A protein surface that mixes oily and polar groups poses a double problem: a binder must cover the oily ones without stranding the polar ones away from water. This site on the DUF3305 domain-containing protein from Vibrionales is such a surface, with aromatic and aliphatic residues lying among glutamines and acids across helices, strands and loops.

Target sequence: MTLSKTEDRWPIECLIEAKEVTSGRWSVTQWQWADVILQPSSSGKPEGDAWILALELFRDERTDYRFNLSSQQPKLFLAIEEENERLKPITLTASQSIAGNFLDGDYLVLSIDMPLAIQAWMEAYIGRHGELLEQRRKKRKGAGRSSGK

Starting antibody Fv: VH: EVQLVQSGAEVKKPGASVKVSCKASGYTFTDYAIHWVRQAPGQGLEWIGGILPLLDFTKYRQKFQGRVTMTADTSTSTVYMELSSLRSEDTAVYYCARGPFGVSSDITFYALDVWGQGTLVTVSS VL: DVQVTQSPSSLSASVGDRVTITCRSSQSLLYSNGFNRLSWYLHKPGKAPQLLIYEASNRASGVPDRFSGSGSGTDFTLTISSLQPEDFATYYCMQYSKFILTFGQGTKVEIK

Modelled complex:
Amino acid sequence: MTLSKTEDRWPIECLIEAKEVTSGRWSVTQWQWADVILQPSSSGKPEGDAWILALELFRDERTDYRFNLSSQQPKLFLAIEEENERLKPITLTASQSIAGNFLDGDYLVLSIDMPLAIQAWMEAYIGRHGELLEQRRKKRKGAGRSSGK
Amino acid sequence: EVQLVQSGAEVKKPGASVKVSCKASGYTFTDYAIHWVRQAPGQGLEWIGGILPLLDFTKYRQKFQGRVTMTADTSTSTVYMELSSLRSEDTAVYYCARGPFGVSSDITFYALDVWGQGTLVTVSS
Amino acid sequence: DVQVTQSPSSLSASVGDRVTITCRSSQSLLYSNGFNRLSWYLHKPGKAPQLLIYEASNRASGVPDRFSGSGSGTDFTLTISSLQPEDFATYYCMQYSKFILTFGQGTKVEIK
Repeated sequence: MTLSKTEDRWPIECLIEAKEVTSGRWSVTQWQWADVILQPSSSGKPEGDAWILALELFRDERTDYRFNLSSQQPKLFLAIEEENERLKPITLTASQSIAGNFLDGDYLVLSIDMPLAIQAWMEAYIGRHGELLEQRRKKRKGAGRSSGK
Repeated sequence: EVQLVQSGAEVKKPGASVKVSCKASGYTFTDYAIHWVRQAPGQGLEWIGGILPLLDFTKYRQKFQGRVTMTADTSTSTVYMELSSLRSEDTAVYYCARGPFGVSSDITFYALDVWGQGTLVTVSS
Repeated sequence: DVQVTQSPSSLSASVGDRVTITCRSSQSLLYSNGFNRLSWYLHKPGKAPQLLIYEASNRASGVPDRFSGSGSGTDFTLTISSLQPEDFATYYCMQYSKFILTFGQGTKVEIK
């Protein structure tokens, strides 16, 4: 993965922590999104509980970005698959619609507060490409990114 | 204390609409889905649909698709369920309940852990 | 949709009896982390439903020890070890492996 930031792609490092929670006689692993690092290691291959994923912006998602930025607390979303007690990050997104598709698909969806630098970068993206009207964002559409960038 | 407080009983005529509110307190409102469940007289519990406010995500039981709308107001921590084209068989107690599903991994484990007090909706000629 | 079916539909019992209610799912509710997406509820007339058991076998906060859940995959059981007067109610299982939730038809437990 290229670690270069562009106007529509920002590789970030996601720190995910496991916390054991006792529930009755069971020990349950609770996954938490603990931190976002905006300047990932130059190694490009983090170890343990850290993952480098690209946050990508798409023109047809601009209504979602505006919805997110206008909320009381803008968020980033991470869809992950837990397989044999290992994490498999699938998608990093600022779109609530894309994140919502994973709720219906047997994934864990974690959130974290969107860093101010990401908020400014998204505002700049919307400013360059113009606002998209919100009339098409009430239903789940296009699971995944089948339409491309 | 986590609480869900619903609006009061409603009496409606066939063909009308009803909008029931569910006000949440004591937790981070946007992180949990709110589900709506009803019980008609002599019947079991029936899931109607759910909403996750953070994502503006809604999903409805197919038999209610087209007649039900769920919305959320994050500024007041309130979810609304509106059911239109009411029929006599829609007479029921309507409950809101917190979870499962949300944006934290532990939310789903606890199923429907907190329930509102219920709202009686009566549809009569 | 995932279907769940309870048995029996009703039963009569006396205080002190051991009561067993079963719930069968049309598909496995077992997750890769070893938990089962099945819950049990108690419902009395005029009151909201009350969560008893989550993840097939975990008692919710404040639920007495006489309630226990067991089972895995497709077959689940709620057991009340010694029925008390306040336990006469209708009991429901619910699957929550998908966002679309499904309740069993209910099991009414009546005093003999």

Every structure and effect here is computed, and none comes from a binding measurement. Numbering runs sequentially along each chain and follows no antibody scheme. Each variant is made from, and compared with, the baseline: the best design so far.

## Variant 1: heavy-chain S104→I

Q: Heavy-chain S104, in CDR-H3, only grazes target Q30 and V109. What does a larger, oily isoleucine do here?

A: The variant scores below the baseline. It has no reliable pose, so contacts cannot explain why, though a branched side chain may be awkward for this loop.

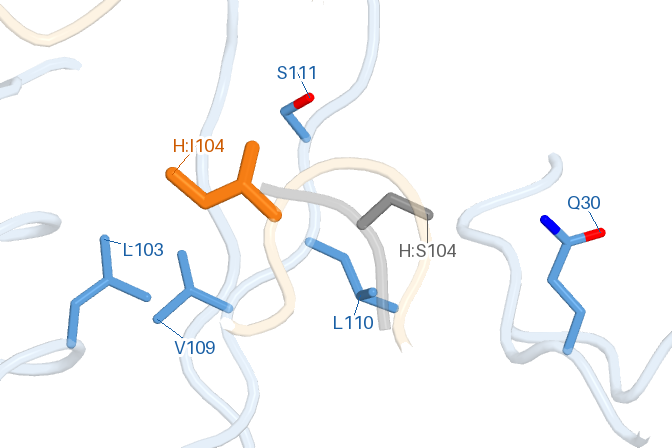
Heavy-chain S104→I near target Q30, V109 and S111, with the old side chain gray, the new one orange and target residues blue. The close-ups each come from a single predicted structure, whose polar contacts are dashed; a bond that most other predictions lack is treated as absent in the text.

## Variant 2: heavy-chain L55→N

Q: Heavy-chain L55, in CDR-H2, nestles against target F77, Q96, A99 and L103. How does asparagine compare?

A: It makes a far poorer predicted binder, with no dependable placement. Asparagine is near leucine in size, but its amide probably suits this largely nonpolar patch badly.

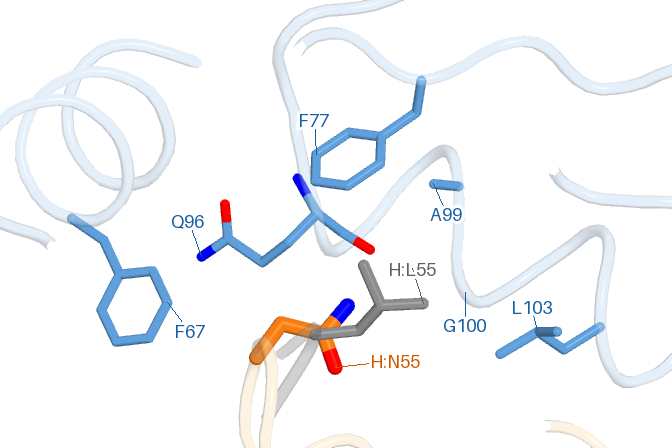
Heavy-chain L55→N, overlaid on the baseline pose, with target F77, Q96, A99 and L103.

## Variant 3: heavy-chain L55→V

Q: What if heavy-chain L55 instead becomes valine, still oily but shorter, facing the same patch?

A: The predicted effect is strongly negative, and the pose is uncertain. In this baseline, at least, leucine's reach or shape seems to matter along with its oiliness.

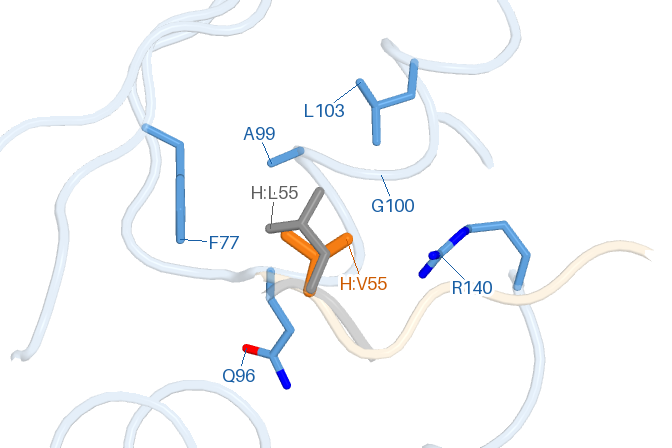
Heavy-chain L55→V, overlaid on the baseline pose, with target F77, Q96, A99 and L103.

## Variant 4: heavy-chain L55→V and G102→A

Q: Heavy-chain G102 brushes target L103 and V109. What happens when alanine there accompanies valine in place of heavy-chain L55?

A: The pair scores far below the baseline and cannot be placed with confidence. Valine alone fares similarly, so alanine offers no evident rescue, and its own effect is unknown.

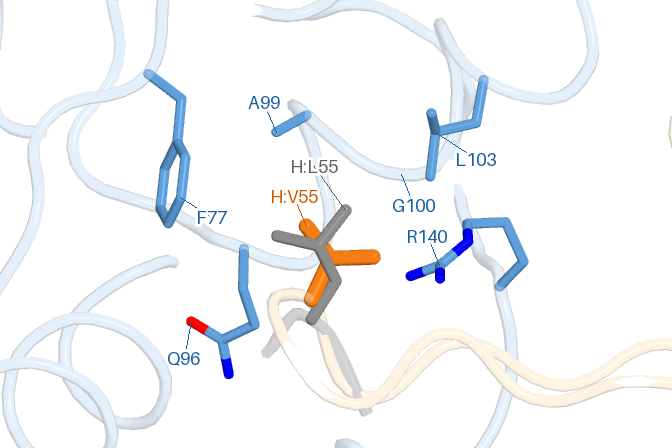
Heavy-chain L55→V from the paired variant, overlaid on the baseline pose, with target F77, A99 and L103.

## Variant 5: heavy-chain F57→G

Q: The ring of heavy-chain F57 rests on target G100, in a helix. What follows from removing the side chain?

A: This is a poorer predicted binder. No trustworthy pose emerges, but target G100 leaves room for a ring to lie close to the helix, and losing that cover is a plausible cost.

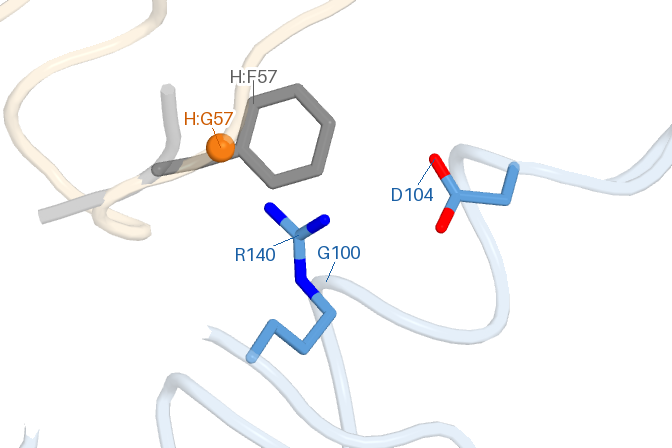
Heavy-chain F57→G with target G100 and D104.

## Variant 6: heavy-chain D106→T

Q: Heavy-chain D106, in CDR-H3, lies against target Q30 and hydrogen-bonds to it. How does uncharged threonine fare?

A: The predicted effect is strongly positive, and this variant becomes the baseline. Threonine contacts target Q30 and Q32 without the old hydrogen bond, and the pose shifts. Heavy-chain V103 now meets target V109 and L110, and heavy-chain F57 reaches target D104. In exchange, heavy-chain L55 leaves target L103, heavy-chain F109 leaves target V28, and light-chain F35 leaves target W26. A neutral side chain is cheaper to pull out of water than a carboxylate, which may let the loop settle against the target's strands.

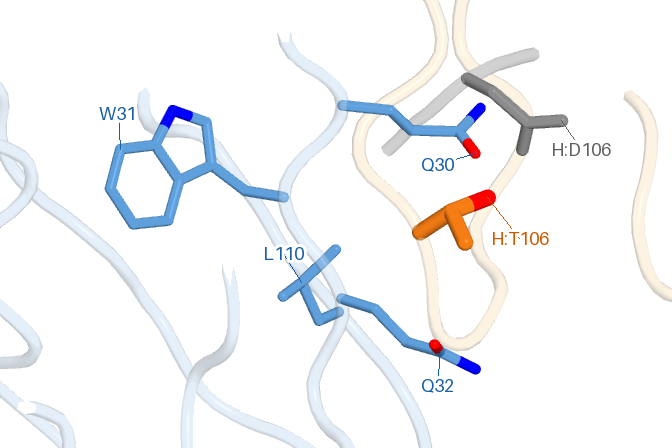
Heavy-chain D106→T, with the earlier binder overlaid on the new pose, beside target Q30, W31 and Q32.

## Variant 7: heavy-chain L52→V and D56→Q

Q: Heavy-chain L52 now only skims target L103, and heavy-chain D56 has no consistent partner. What do valine and glutamine, respectively, do in CDR-H2?

A: Together they make a better predicted binder, and both join the baseline. The valine fits against target L103 and the glutamine against target F67. Heavy-chain L55 regains target L103, while heavy-chain F101 and V103 pick up target L108 and F77, respectively. A snugger fit and less charge beside an aromatic ring could each help, but the credit cannot be divided.

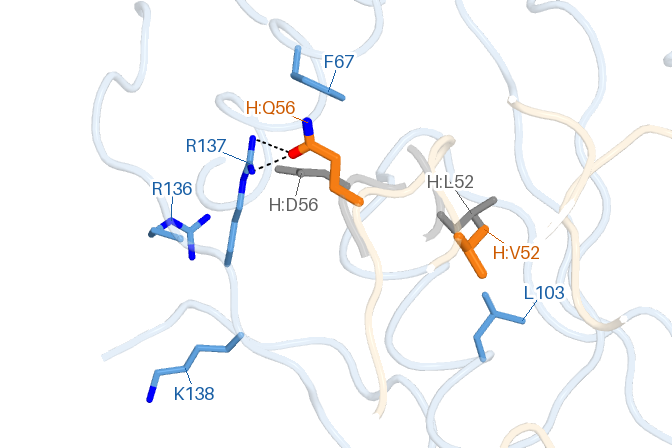
Heavy-chain L52→V and D56→Q with target F67 and L103.

## Variant 8: heavy-chain S104→V and F109→I

Q: Heavy-chain S104 now shares a backbone hydrogen bond with target S111, while heavy-chain F109 makes no lasting contact. What comes of valine at the first and isoleucine at the second?

A: The variant scores far below the baseline. In a shifted pose, valine only grazes target Q30 and W31, and isoleucine finds no steady partner. Heavy-chain F101 loses target L108, and heavy-chain V103 loses target F77 and V109. As with the earlier isoleucine at heavy-chain 104, branching near the backbone may disturb the loop, although either replacement could be responsible.

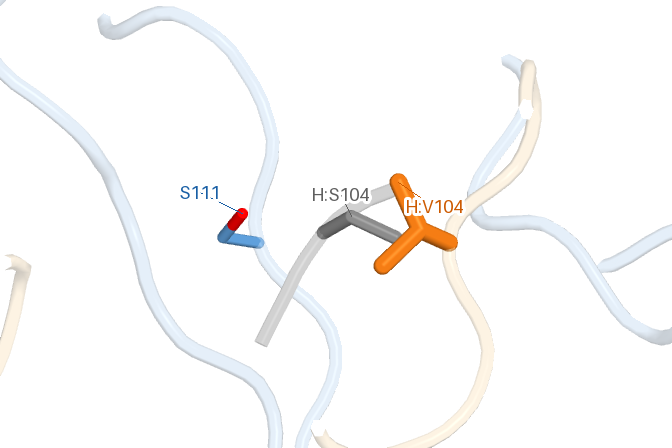
Heavy-chain S104→V with target S111.

## Variant 9: heavy-chain T58→D and S105→M

Q: Heavy-chain T58 has no regular target contact, whereas heavy-chain S105 bonds backbone to backbone with target W33 and S111. What if they become aspartate and methionine?

A: The result is a far poorer predicted binder. The pose moves, neither new residue holds a contact, and heavy-chain K59 loses its hydrogen bond to the backbone of target D104. Methionine may be too bulky where backbones approach closely, but the added charge could also contribute.

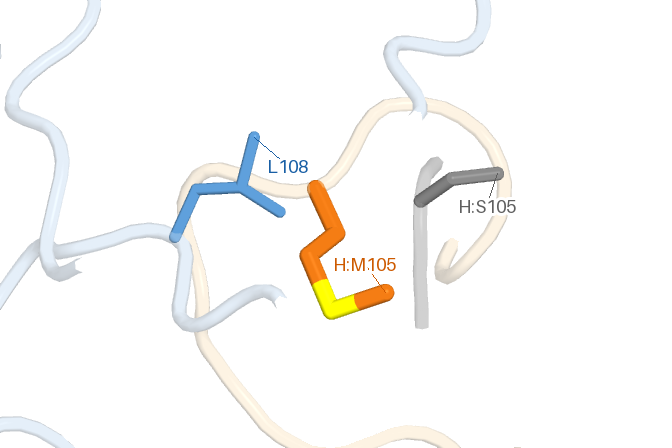
Heavy-chain S105→M, with the earlier binder overlaid on the new pose, near target L108.

## Variant 10: heavy-chain L55→V and T106→S

Q: Heavy-chain L55 touches target F77, Q96, A99 and L103, and heavy-chain T106 touches target Q30 and Q32. What does trimming them to valine and serine do?

A: The variant scores about level with the baseline, which stays. Valine gives up target L103 and serine gives up target Q32. Heavy-chain V103 trades target L110 for L103, perhaps covering for the shorter side chain. Valine's earlier cost therefore seems to depend on its surroundings.

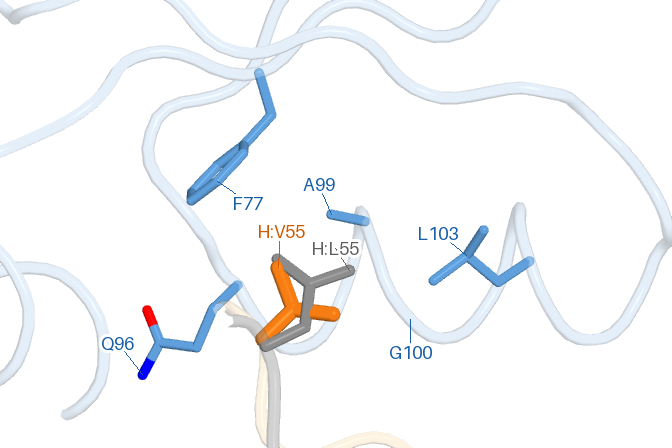
Heavy-chain L55→V with target F77, Q96, A99 and L103.

## Variant 11: heavy-chain F101→M

Q: Heavy-chain F101, in CDR-H3, leans on target L108. How does flexible methionine compare with the ring?

A: The predicted effect is strongly negative. Methionine merely brushes target L103. Light-chain Y31 loses target L87 and L108, and heavy-chain S105 loses its backbone bond to target S111. These wider losses suggest that the rigid ring braces neighboring loops.

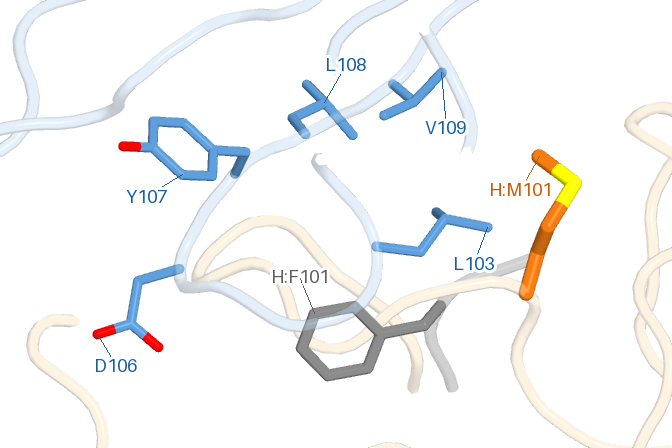
Heavy-chain F101→M with target L103, D106 and L108.

## Variant 12: light-chain Y31→H

Q: Light-chain Y31, in CDR-L1, lies against target E82, L87 and L108. What changes with histidine?

A: The predicted effect is roughly neutral, so tyrosine stays. Histidine keeps touching target E82 and adds a hydrogen bond to it, but leaves the leucines, while heavy-chain T106 loses target Q32. The polar gain may offset the lost packing.

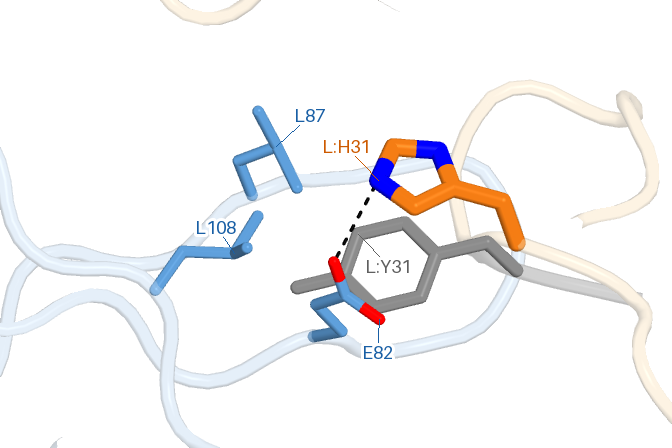
Light-chain Y31→H with target E82, L87 and L108.

## Variant 13: heavy-chain Q56→Y

Q: Heavy-chain Q56 sits against target F67. How does an aromatic replacement fare?

A: Tyrosine gives a comparable predicted binder and is not carried forward. It also rests on target F67, suggesting that either neutral side chain can supply this contact.

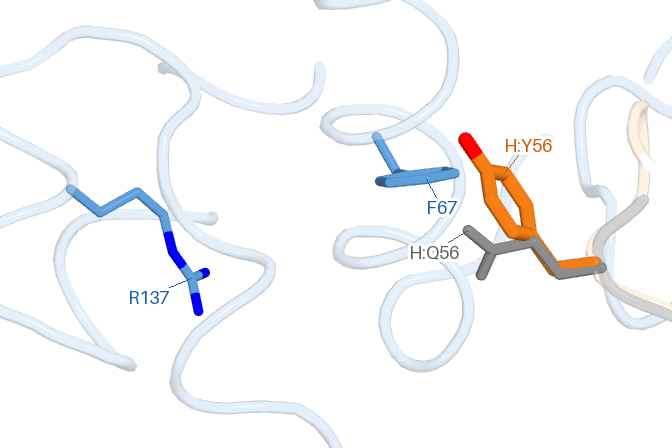
Heavy-chain Q56→Y with target F67 and R137.

## Variant 14: heavy-chain Y110→R

Q: Heavy-chain Y110, in CDR-H3, has no persistent contact with the target. What does a long, positively charged arginine do?

A: It scores about the same, leaving the baseline unchanged. Arginine hydrogen-bonds to target S23, while heavy-chain F101 slips off target L108. The changes may cancel.

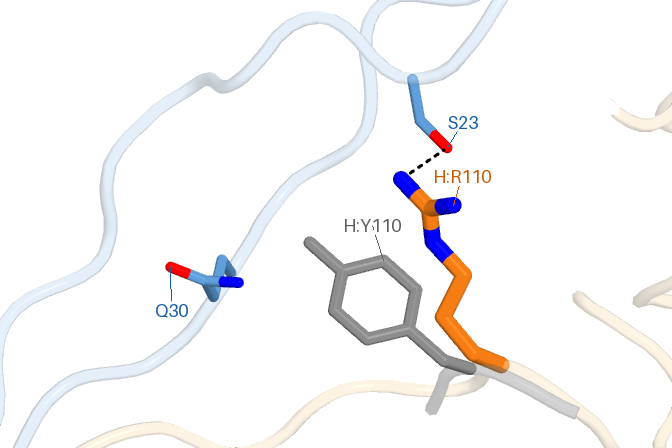
Heavy-chain Y110→R with target S23 and Q30.

## The design and its target

The overall best is variant 7, which carries heavy-chain L52→V, D56→Q and D106→T. It is a far better predicted binder than the start, with a confidently modelled interface.

Final sequence: VH: EVQLVQSGAEVKKPGASVKVSCKASGYTFTDYAIHWVRQAPGQGLEWIGGIVPLLQFTKYRQKFQGRVTMTADTSTSTVYMELSSLRSEDTAVYYCARGPFGVSSTITFYALDVWGQGTLVTVSS VL: DVQVTQSPSSLSASVGDRVTITCRSSQSLLYSNGFNRLSWYLHKPGKAPQLLIYEASNRASGVPDRFSGSGSGTDFTLTISSLQPEDFATYYCMQYSKFILTFGQGTKVEIK

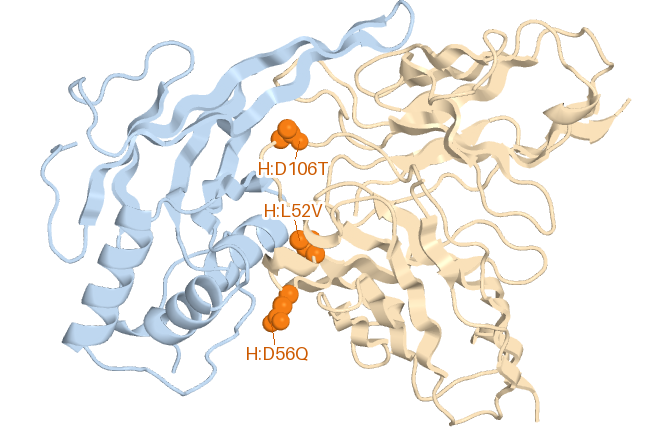
The final complex, with the target pale blue, the binder pale orange and side chains that differ from the start as orange spheres.

Against target F77, A99, G100 and L103, the predictions favor an oily CDR-H2: heavy-chain V52, L54, L55 and F57. Leucine is the safest choice at heavy-chain 55, where valine is tolerated in only one setting. Glutamine or tyrosine at heavy-chain 56 serves for target F67, and heavy-chain K59 supplies a salt bridge to target D104.

Along the target's strands, they favor a CDR-H3 that can pair backbone to backbone with target W31, W33 and S111. That means keeping the small serines at heavy-chain 104 and 105, with a small neutral residue at 106, a ring at 101 and nonpolar packing from heavy-chain V103 and I107. Light-chain 31 can meet target E82 with tyrosine or histidine.

On the heavy chain, the predictions argue against asparagine at 55, aspartate at 106 and removing the rings at 57 or 101. Less certainly, since some replacements come in pairs, they also disfavor branched or bulky side chains at heavy-chain 104 and 105.